Supplementary Note: Serial substitution of an antibody Fv against a DUF538 domain-containing protein

The site posed a mixed chemical problem. A loop rich in methionine, with phenylalanine, tryptophan and prolines, offered a greasy surface, while the neighbouring strands carried several lysines and an occasional acid. A binder therefore had to bury hydrophobic side chains and answer positive charge within one footprint. The target was a DUF538 domain-containing protein from Embryophyta, the land plants, and the binder was an antibody Fv. Nothing here was measured: structures and outcomes alike were computed, the latter from a model's judgement of the interface. Each design was compared with the incumbent, the best design up to that point. Numbering is sequential along each chain.

Target sequence: MAEKQGAIVKKGHEEGLKMATSLLEEFGLPLGLLPLANVIEVGFVRATGYMWIMQEKKVEHDFKMISKLVGYSCDINGYIEKKRIKKLSGVKAKEFMMWPPVSEIKVDEAAPGKIHFKSLAGITKTFPVEAFALGQ

Starting Fv, heavy and light chains: VH: QVKLQQSGAEFVKAGASVKLSCKTSGYNFLRHDTHWVKQSPGQGLEWIGEIIPGVGMANYNQKFKGKATLTVDKSSSTAYMHLNSLTSEDSAVYYCTSYYEDDFSWGQGTTVTVSS VL: DIELTQSPLSLPVSLGDQASISCTSSQSLLLDGGDSSLHWYLQKPGQSPKLLIYTVSKRASGVPDRFSGSGSGTDFTLKISRVEAADLGIYFCSQLSFGPITFGGGTKLEIK

Co-folded model of the target and the binder:
């Protein structure tokens, strides 16, 4: 995979989860944003921001503060940058009877405490950042 | 049994404000967003916005920003919509609705009539 | 915003007729996995709208099988095989997953 050239790779759940959490922290994203389980591998290409996550099973997580169910596939990838993940793949948010994919997540620069989720269709939904803190 | 009970008809003058209520029962209000929909004669249905009851944060159709304000009272399981600066174009039936168990449950609607 | 265009605006029928209502979306409503985010509601006279068909073709609870939905991408159809008096009212298509929720302009099913 050309996107993976020059990546730092961590294998196993403990090391993979540490790396994923560390990336979220470094780029100013809430630490509970990616509630991973049974991580196989996490990779990151610093030159491009390309990030990928492999886990054994898909995860469905209920963000209880906002009562939103979000699905995380076995293969998650995207480009991480300050306060933003773009071209995101492997994340879907339940809306009524459908699961539209999430293509971008961004912490608002002008209105601290807000985070925006964008689907491929261009929808932006706004939530409080604290809904995605660790333990939520 | 799921129920969304809306407040009664409003007859108001242009320039006034109204606050509509939507009292819910039969489901966990805090786990399901409440949506508001406007039905005008000849214009069909328009989505106004939604409110996330656990945090009180609303998302609005851009057309209704500045016109509508959505709030909740968690203790009474009641959603509210405030409409300001009313004009004759705001005369409509306003519905609240919520998605629960693969279906939408709608209130009975509140008719707002704005006179000049 | 996604625009949904319904036709016809008015559909006069006799009881027992077949009826067909069209909904066209300004953009594809197709999601990953092949499902389209297109739904149908019926509003009977004096009542609030009620979900009839979801995800193009799936009937909501209690909806008789004389109602069927079809289509994909941008073009969708609701068919009623034998119209009954209880079917009269205004039919709306809607999309729930692509930008703000939007509705078609409605099709009034009425007796000739």
């Amino acid at each position: 995979m050309a996107e993976k050239q020059g990546a730092i790779v961590k294998k196993g759940h403990e090391e993979g989860l540490k790396m994923a959490t560390s990336l979220l922290e470094e780029f100013g994203l809430p630490l509970g944003l990616l509630p991973l389980a049974n991580v196989i591998e996490v990779g990151f290409v610093r030159a491009t921001g390309y990030m990928w996550i492999m886990q054994e099973k898909k995860v469905e997580h209920d963000f209880k503060m906002i009562s939103k169910l979000v699905g995380y596939s076995c293969d998650i990838n995207g480009y991480i940058e300050k306060k933003r993940i773009k071209k995101l793949s492997g994340v879907k948010a339940k809306e009524f009877m459908m699961w539209p994919p999430v293509s971008e997540i961004k912490v608002d620069e002008a209105a601290p405490g807000k985070i925006h989720f964008k689907s491929l269709a261009g929808i932006t939904k706004t939530f409080p950042v604290e809904a995605f803190a660790l333990g939520q | 049994q799921v129920k969304l009970q809306q407040s009664g008809a409003e007859f108001v003058k242009a320039g006034a404000s109204v606050k509509l209520s939507c009292k819910t029962s039969g489901y966990n209000f805090l786990r399901h967003d409440t949506h508001w929909v406007k039905q005008s004669p000849g214009q069909g249905l328009e989505w106004i916005g939604e409110i996330i009851p656990g945090v009180g944060m609303a998302n609005y159709n851009q057309k209704f920003k500045g016109k509508a304000t959505l709030t909740v009272d968690k203790s009474s399981s009641t959603a509210y919509m405030h409409l300001n600066s009313l004009t004759s174009e705001d005369s409509a039936v306003y519905y609240c609705t919520s998605y629960y168990e693969d279906d939408f449950s709608w209130g009975q609607g509140t008719t707002v009539t704005v006179s000049s | 915003d996604i625009e949904l265009t319904q036709s016809p605006l008015s559909l006069p029928v006799s009881l027992g007729d077949q009826a067909s209502i069209s909904c066209t979306s300004s953009q594809s409503l197709l999601l990953d996995g092949g499902d389209s985010s297109l739904h149908w509601y019926l509003q009977k006279p004096g009542q609030s709208p009620k979900l009839l068909i979801y995800t193009v073709s799936k009937r909501a609870s209690g909806v008789p099988d004389r109602f069927s939905g079809s289509g994909s991408g941008t073009d969708f159809t609701l068919k009623i095989s034998r119209v009954e008096a209880a079917d009269l009212g205004i039919y709306f298509c809607s999309q729930l997953s692509f930008g703000p929720i939007t509705f078609g302009g409605g099709t009034k099913l009425e007796i000739k």

In the starting model, heavy-chain R31 and D33 (CDR-H1) paired with target D62 and K68, and heavy-chain E50 (CDR-H2) paired with target K125. Heavy-chain Y99 and F104 (CDR-H3) and light-chain L96 (CDR-L3) lay against target F96.

1. Design 1 combined heavy-chain G54N (CDR-H2) with light-chain S97I (CDR-L3). The modelled interface improved, and both substitutions were carried forward. G54 and S97 had made only marginal contacts. N54 hydrogen-bonded to the backbone of target M65, and I97 packed against target M98, P100 and I123. The larger, greasier isoleucine probably suited that hydrophobic patch, although this design did not separate the two changes.

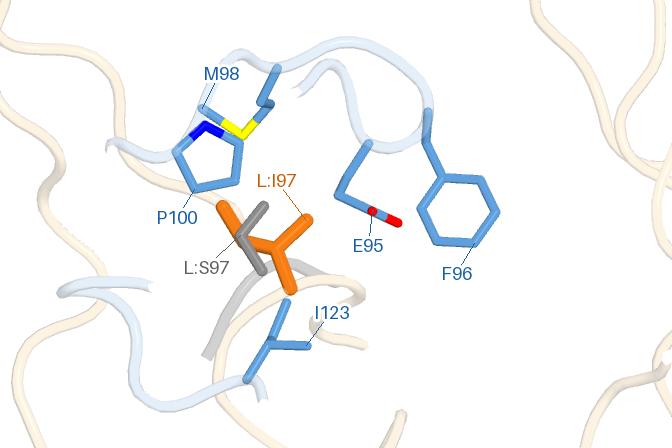
Close-up of light-chain S97I with target E95, F96, M98, P100 and I123; the old side chain is gray, the new one orange and the target's residues blue. Each close-up shows one of several predicted models, with close polar atoms joined by dashes; the description keeps to bonds found in a majority of the models.

2. Design 2 carried heavy-chain I52W (CDR-H2) + D102T (CDR-H3). The predicted effect was strongly negative, and the incumbent stayed. W52 kept the contacts of I52 with target I66 and F127 and added K68, while residue 102 merely grazed target M97 before and after. The contacts do not account for so large a drop; the bulk of tryptophan may have fitted poorly.

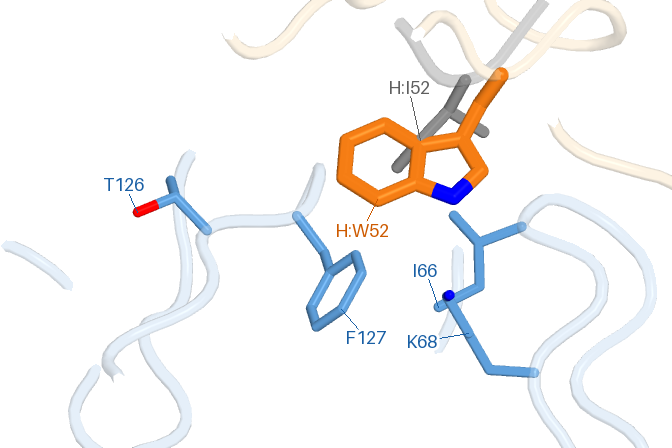
Close-up of heavy-chain I52W with target I66, K68, T126 and F127.

3. In design 3, heavy-chain D33R + H35N changed two CDR-H1 positions. The modelled interface deteriorated, so neither was kept. D33 had formed a salt bridge with target K68, whereas R33 placed a like charge near that lysine. H35 had packed against target F96, and N35 held no steady contact. Charge repulsion at position 33 is a likely contributor, but the two losses came together.

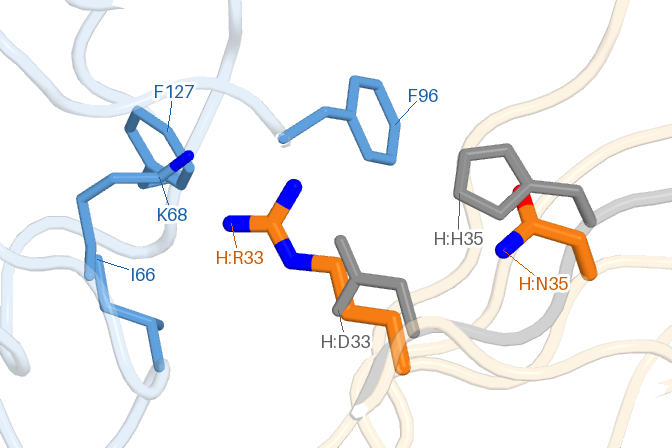
Close-up of heavy-chain D33R and H35N with target I66, K68, F96 and F127.

4. Design 4 joined heavy-chain E50Y (CDR-H2) to Y99L and F104L (both CDR-H3). Its predicted effect was negative, and the incumbent was retained. Y50 no longer paired with target K125, and the unchanged D33 lost its bridge to target K68. L99 kept target F96 but not M97, and L104 hardly reached F96. Losing negative charge opposite lysines plausibly hurt, though the smaller CDR-H3 side chains may have added to it.

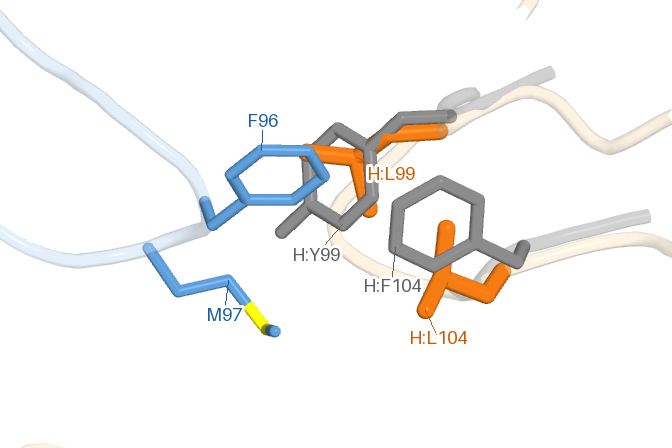
Close-up of heavy-chain Y99L and F104L with target F96 and M97.

5. Design 5 placed isoleucine at position 31 of both chains: heavy-chain R31I (CDR-H1) + light-chain L31I (CDR-L1). The modelled interface deteriorated, and both were dropped. Heavy-chain I31 still touched target S67 but could not maintain the salt bridge of R31 with target D62. Light-chain I31 still packed against target M98, as L31 had. The lost charge pair is the more evident explanation, though not an isolated one.

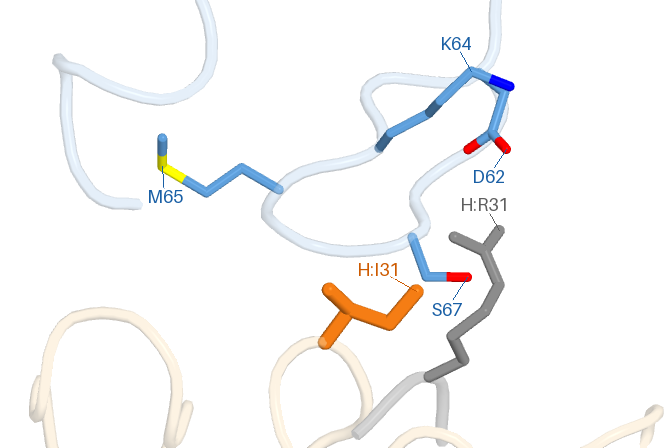
Close-up of heavy-chain R31I with target D62, K64, M65 and S67.

6. Design 6 tested heavy-chain N54G + light-chain I97T. The result was a deterioration in the modelled interface, leaving the incumbent in place. G54 gave up the hydrogen bond to the backbone of target M65. T97 lost the packing of I97 against target M98 and P100 and only skirted A121 and I123. A smaller, more polar side chain probably served this greasy patch less well, but the share of each change was unresolved.

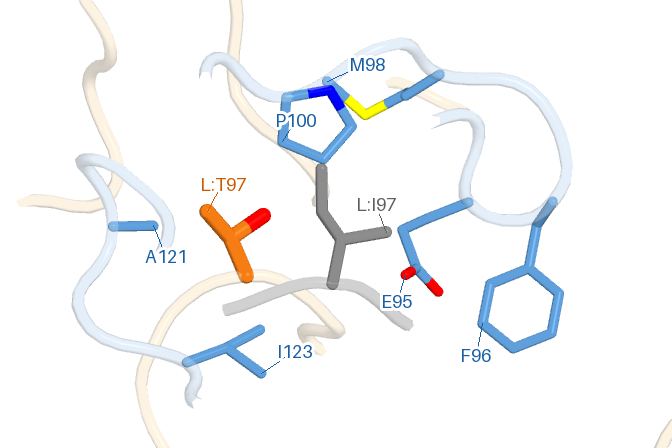
Close-up of light-chain I97T with target E95, F96, M98, P100, A121 and I123.

7. Three substitutions made up design 7: heavy-chain V55I (CDR-H2) + light-chain Y54R (framework) + F98Q (CDR-L3). The predicted effect was negative by a large margin, and none was adopted. I55 kept target M65 and P128 but lost I66, and R54 still lay against target M97. Q98 hydrogen-bonded to the backbone of target A121 and touched I123, where F98 had packed against A121. Replacing an aromatic ring with a polar side chain may have weakened this hydrophobic region; the contacts alone do not explain the size of the fall.

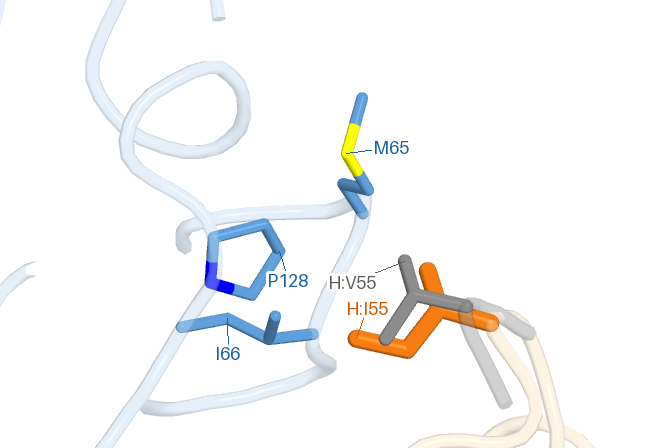
Close-up of heavy-chain V55I with target M65, I66 and P128.

8. Light-chain S37V (CDR-L1) + L96A (CDR-L3) formed design 8. Again the modelled interface deteriorated, and the incumbent was unchanged. V37 still met target M98, and A96 still met target F96, but the unchanged light-chain L31 lost its contact with M98. The smaller alanine probably filled less space beside F96, although S37V cannot be excluded as a cause.

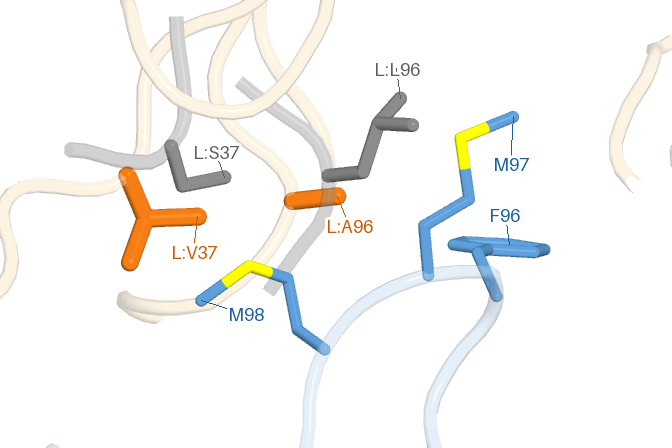
Close-up of light-chain L96A and S37V with target F96, M97 and M98.

9. Design 9 comprised heavy-chain D102Y + light-chain I97Q + F98L. The predicted effect was negative, and all three were set aside. Y102 only brushed target M97, as D102 had. Q97 lost the packing of I97 against target M98 and P100, while L98 still lay against target A121. As with T97, a polar side chain at light-chain position 97 probably matched the greasy surface poorly, but it was not tested alone.

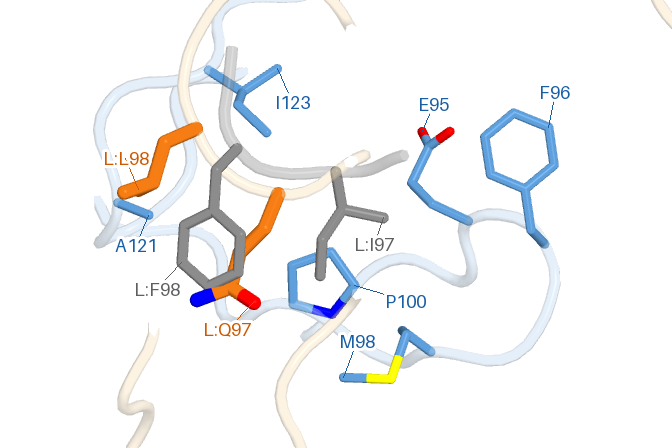
Close-up of light-chain I97Q and F98L with target E95, F96, M98, P100, A121 and I123.

10. Heavy-chain Y99L + D102E and light-chain L31I were combined in design 10. The modelled interface was essentially unchanged, so the incumbent was kept. L99 retained the contacts of Y99 with target F96 and M97, E102 packed against M97 more firmly than D102 had, and I31 still met target M98. The preserved hydrophobic contacts fit the neutral result. They also suggest that L31I was not the main fault in design 5.

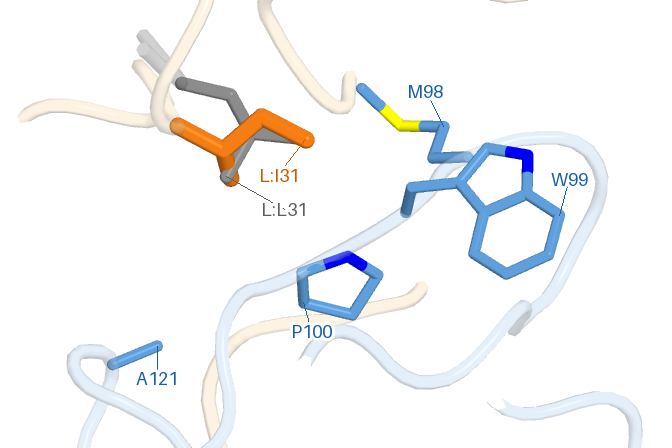
Close-up of light-chain L31I with target M98, W99, P100 and A121.

11. Design 11 introduced heavy-chain R31W + H35W (CDR-H1) and light-chain L96I. The modelled interface deteriorated, and none was kept. W31 lost the salt bridge of R31 with target D62 and only skimmed S67. W35 had no steady contact, whereas H35 had met target F96; light-chain I96 still did. An uncharged ring could not replace the charge pairing of arginine, which may explain part of the loss.

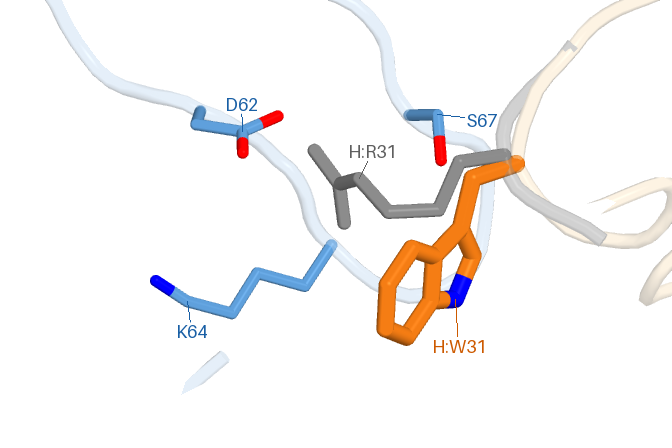
Close-up of heavy-chain R31W with target D62, K64 and S67.

12. In design 12, heavy-chain Y99T + D102P altered CDR-H3. The predicted effect was negative, and the incumbent stood. T99 kept target F96 but lost M97, and P102 held no steady contact. Nearby, heavy-chain E101 gained a salt bridge with target K94, and both E101 and F104 gained packing against M97. Those gains evidently did not compensate, perhaps because threonine offered less hydrophobic surface than tyrosine.

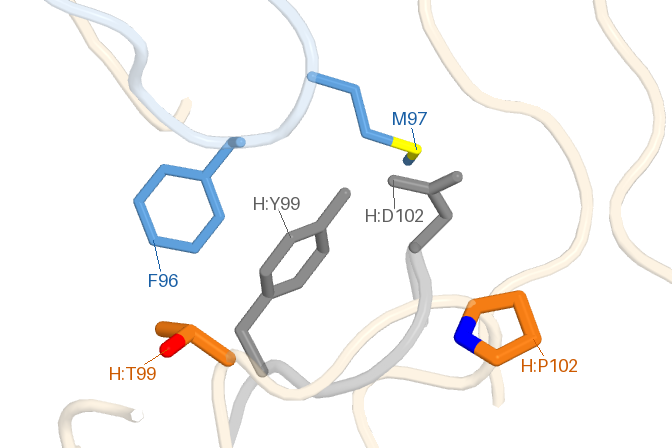
Close-up of heavy-chain Y99T and D102P with target F96 and M97.

13. Design 13 paired heavy-chain D103T (CDR-H3) with light-chain G33N (CDR-L1). The modelled interface improved, and both became part of the incumbent. Neither position steadily touched the target before or after. Elsewhere, light-chain D32 gained a salt bridge with target K92, heavy-chain I52 met K68, and light-chain L96 met M97. The direct contacts do not show why the substitutions helped; an indirect effect is possible.

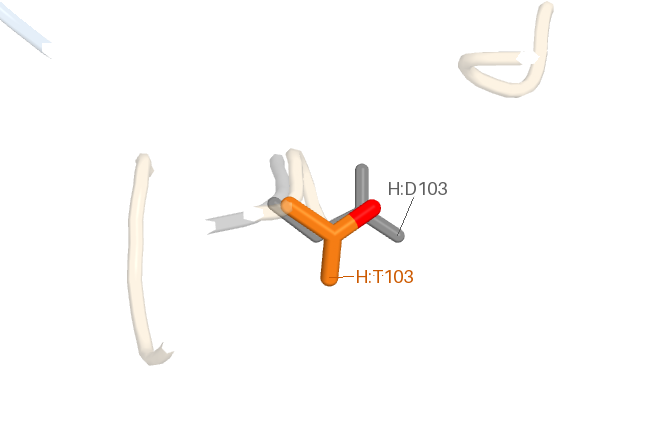
Close-up of heavy-chain D103T, with no target residue close enough to be drawn.

14. Design 14 carried light-chain D32W (CDR-L1) + L96F (CDR-L3). The modelled interface deteriorated, and the incumbent remained. W32 exchanged the salt bridge of D32 with target K92 for packing against target P100 and P101. Light-chain F96 reached target E95, F96, M97 and M98, more than L96 had. Added aromatic contact was thus not enough, and the lost charge pair may have mattered.

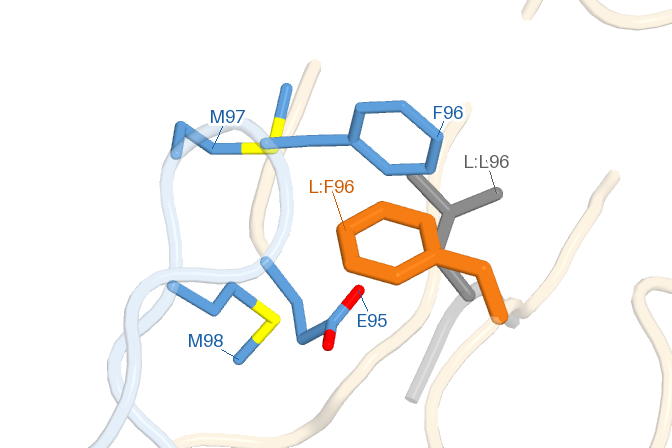
Close-up of light-chain L96F with target E95, F96, M97 and M98.

15. Design 15 brought together heavy-chain M57F (CDR-H2), light-chain L31F (CDR-L1) and light-chain P100H (CDR-L3). The predicted effect was positive, and all three were carried forward. Heavy-chain F57 kept the contacts of M57 with target K114, T126, F127 and P128, and light-chain H100 still met target I123. Light-chain F31 extended from target M98 to W99, P100, P101 and L120. That wider aromatic contact is a plausible source of the gain, though not an isolated one.

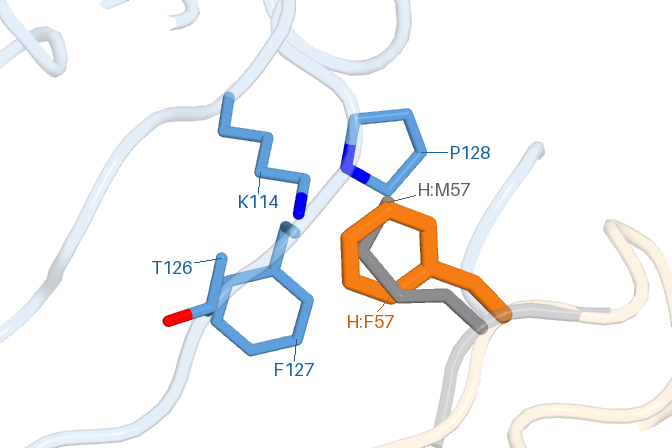
Close-up of heavy-chain M57F with target K114, T126, F127 and P128.

16. Design 16 tested heavy-chain N54G + F57M. No meaningful change was predicted, and the incumbent kept N54 and F57. G54 lost the hydrogen bond to the backbone of target M65, while M57 touched the same four target residues as F57. Methionine and phenylalanine are both large and hydrophobic, which may explain their similar performance here.

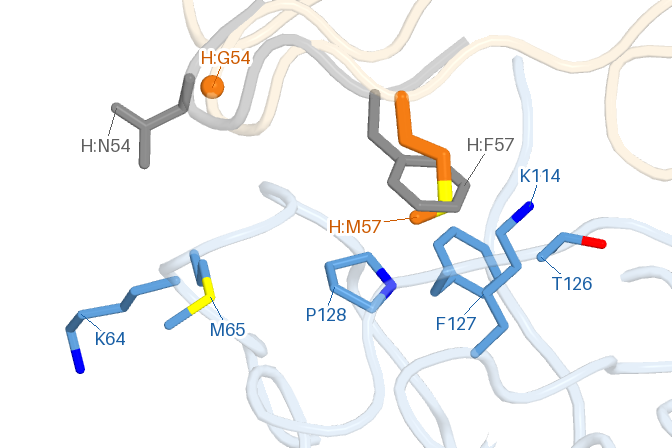
Close-up of heavy-chain F57M and N54G with target K64, M65, K114, T126, F127 and P128.

Design 15 was the overall best, and its modelled interface was far better than that of the starting Fv. It carried heavy-chain G54N + M57F + D103T and light-chain L31F + G33N + S97I + P100H.

Final Fv, heavy and light chains: VH: QVKLQQSGAEFVKAGASVKLSCKTSGYNFLRHDTHWVKQSPGQGLEWIGEIIPNVGFANYNQKFKGKATLTVDKSSSTAYMHLNSLTSEDSAVYYCTSYYEDTFSWGQGTTVTVSS VL: DIELTQSPLSLPVSLGDQASISCTSSQSLLFDNGDSSLHWYLQKPGQSPKLLIYTVSKRASGVPDRFSGSGSGTDFTLKISRVEAADLGIYFCSQLIFGHITFGGGTKLEIK

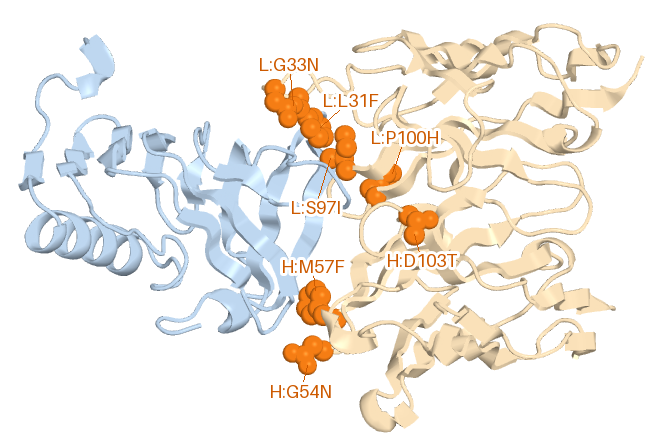
The whole final complex, with the target pale blue, the binder pale orange and the side chains that differ from the start shown as orange spheres.

What this target wanted, according to the predictions, was charge at the lysine-bearing strands and hydrophobic bulk at the methionine-rich loop. In heavy-chain CDR-H1 and CDR-H2, they favoured acids at D33 and E50, facing target K68 and K125, and arginine at R31, facing D62. Both uncharged replacements of R31 accompanied a deterioration, as did the reversed charge at position 33, always alongside other changes. Position 57 accepted either methionine or phenylalanine. The hydrogen bond of N54 appeared dispensable, since its loss in design 16 carried no predicted penalty.

In CDR-H3, position 99 needed a hydrophobic side chain against target F96: leucine was tolerated in design 10, while threonine appeared in a worse design. In the light chain, position 31 favoured a hydrophobic residue, with phenylalanine reaching furthest. Position 97 favoured isoleucine over threonine or glutamine. L96 was best left alone, since alanine, isoleucine and phenylalanine all appeared in worse designs, and F98 was best kept aromatic. The predictions advised against positive charge near the lysines, polar side chains facing the greasy loop, and tryptophan at heavy-chain position 52. Most of these lessons rest on combined substitutions and remain provisional.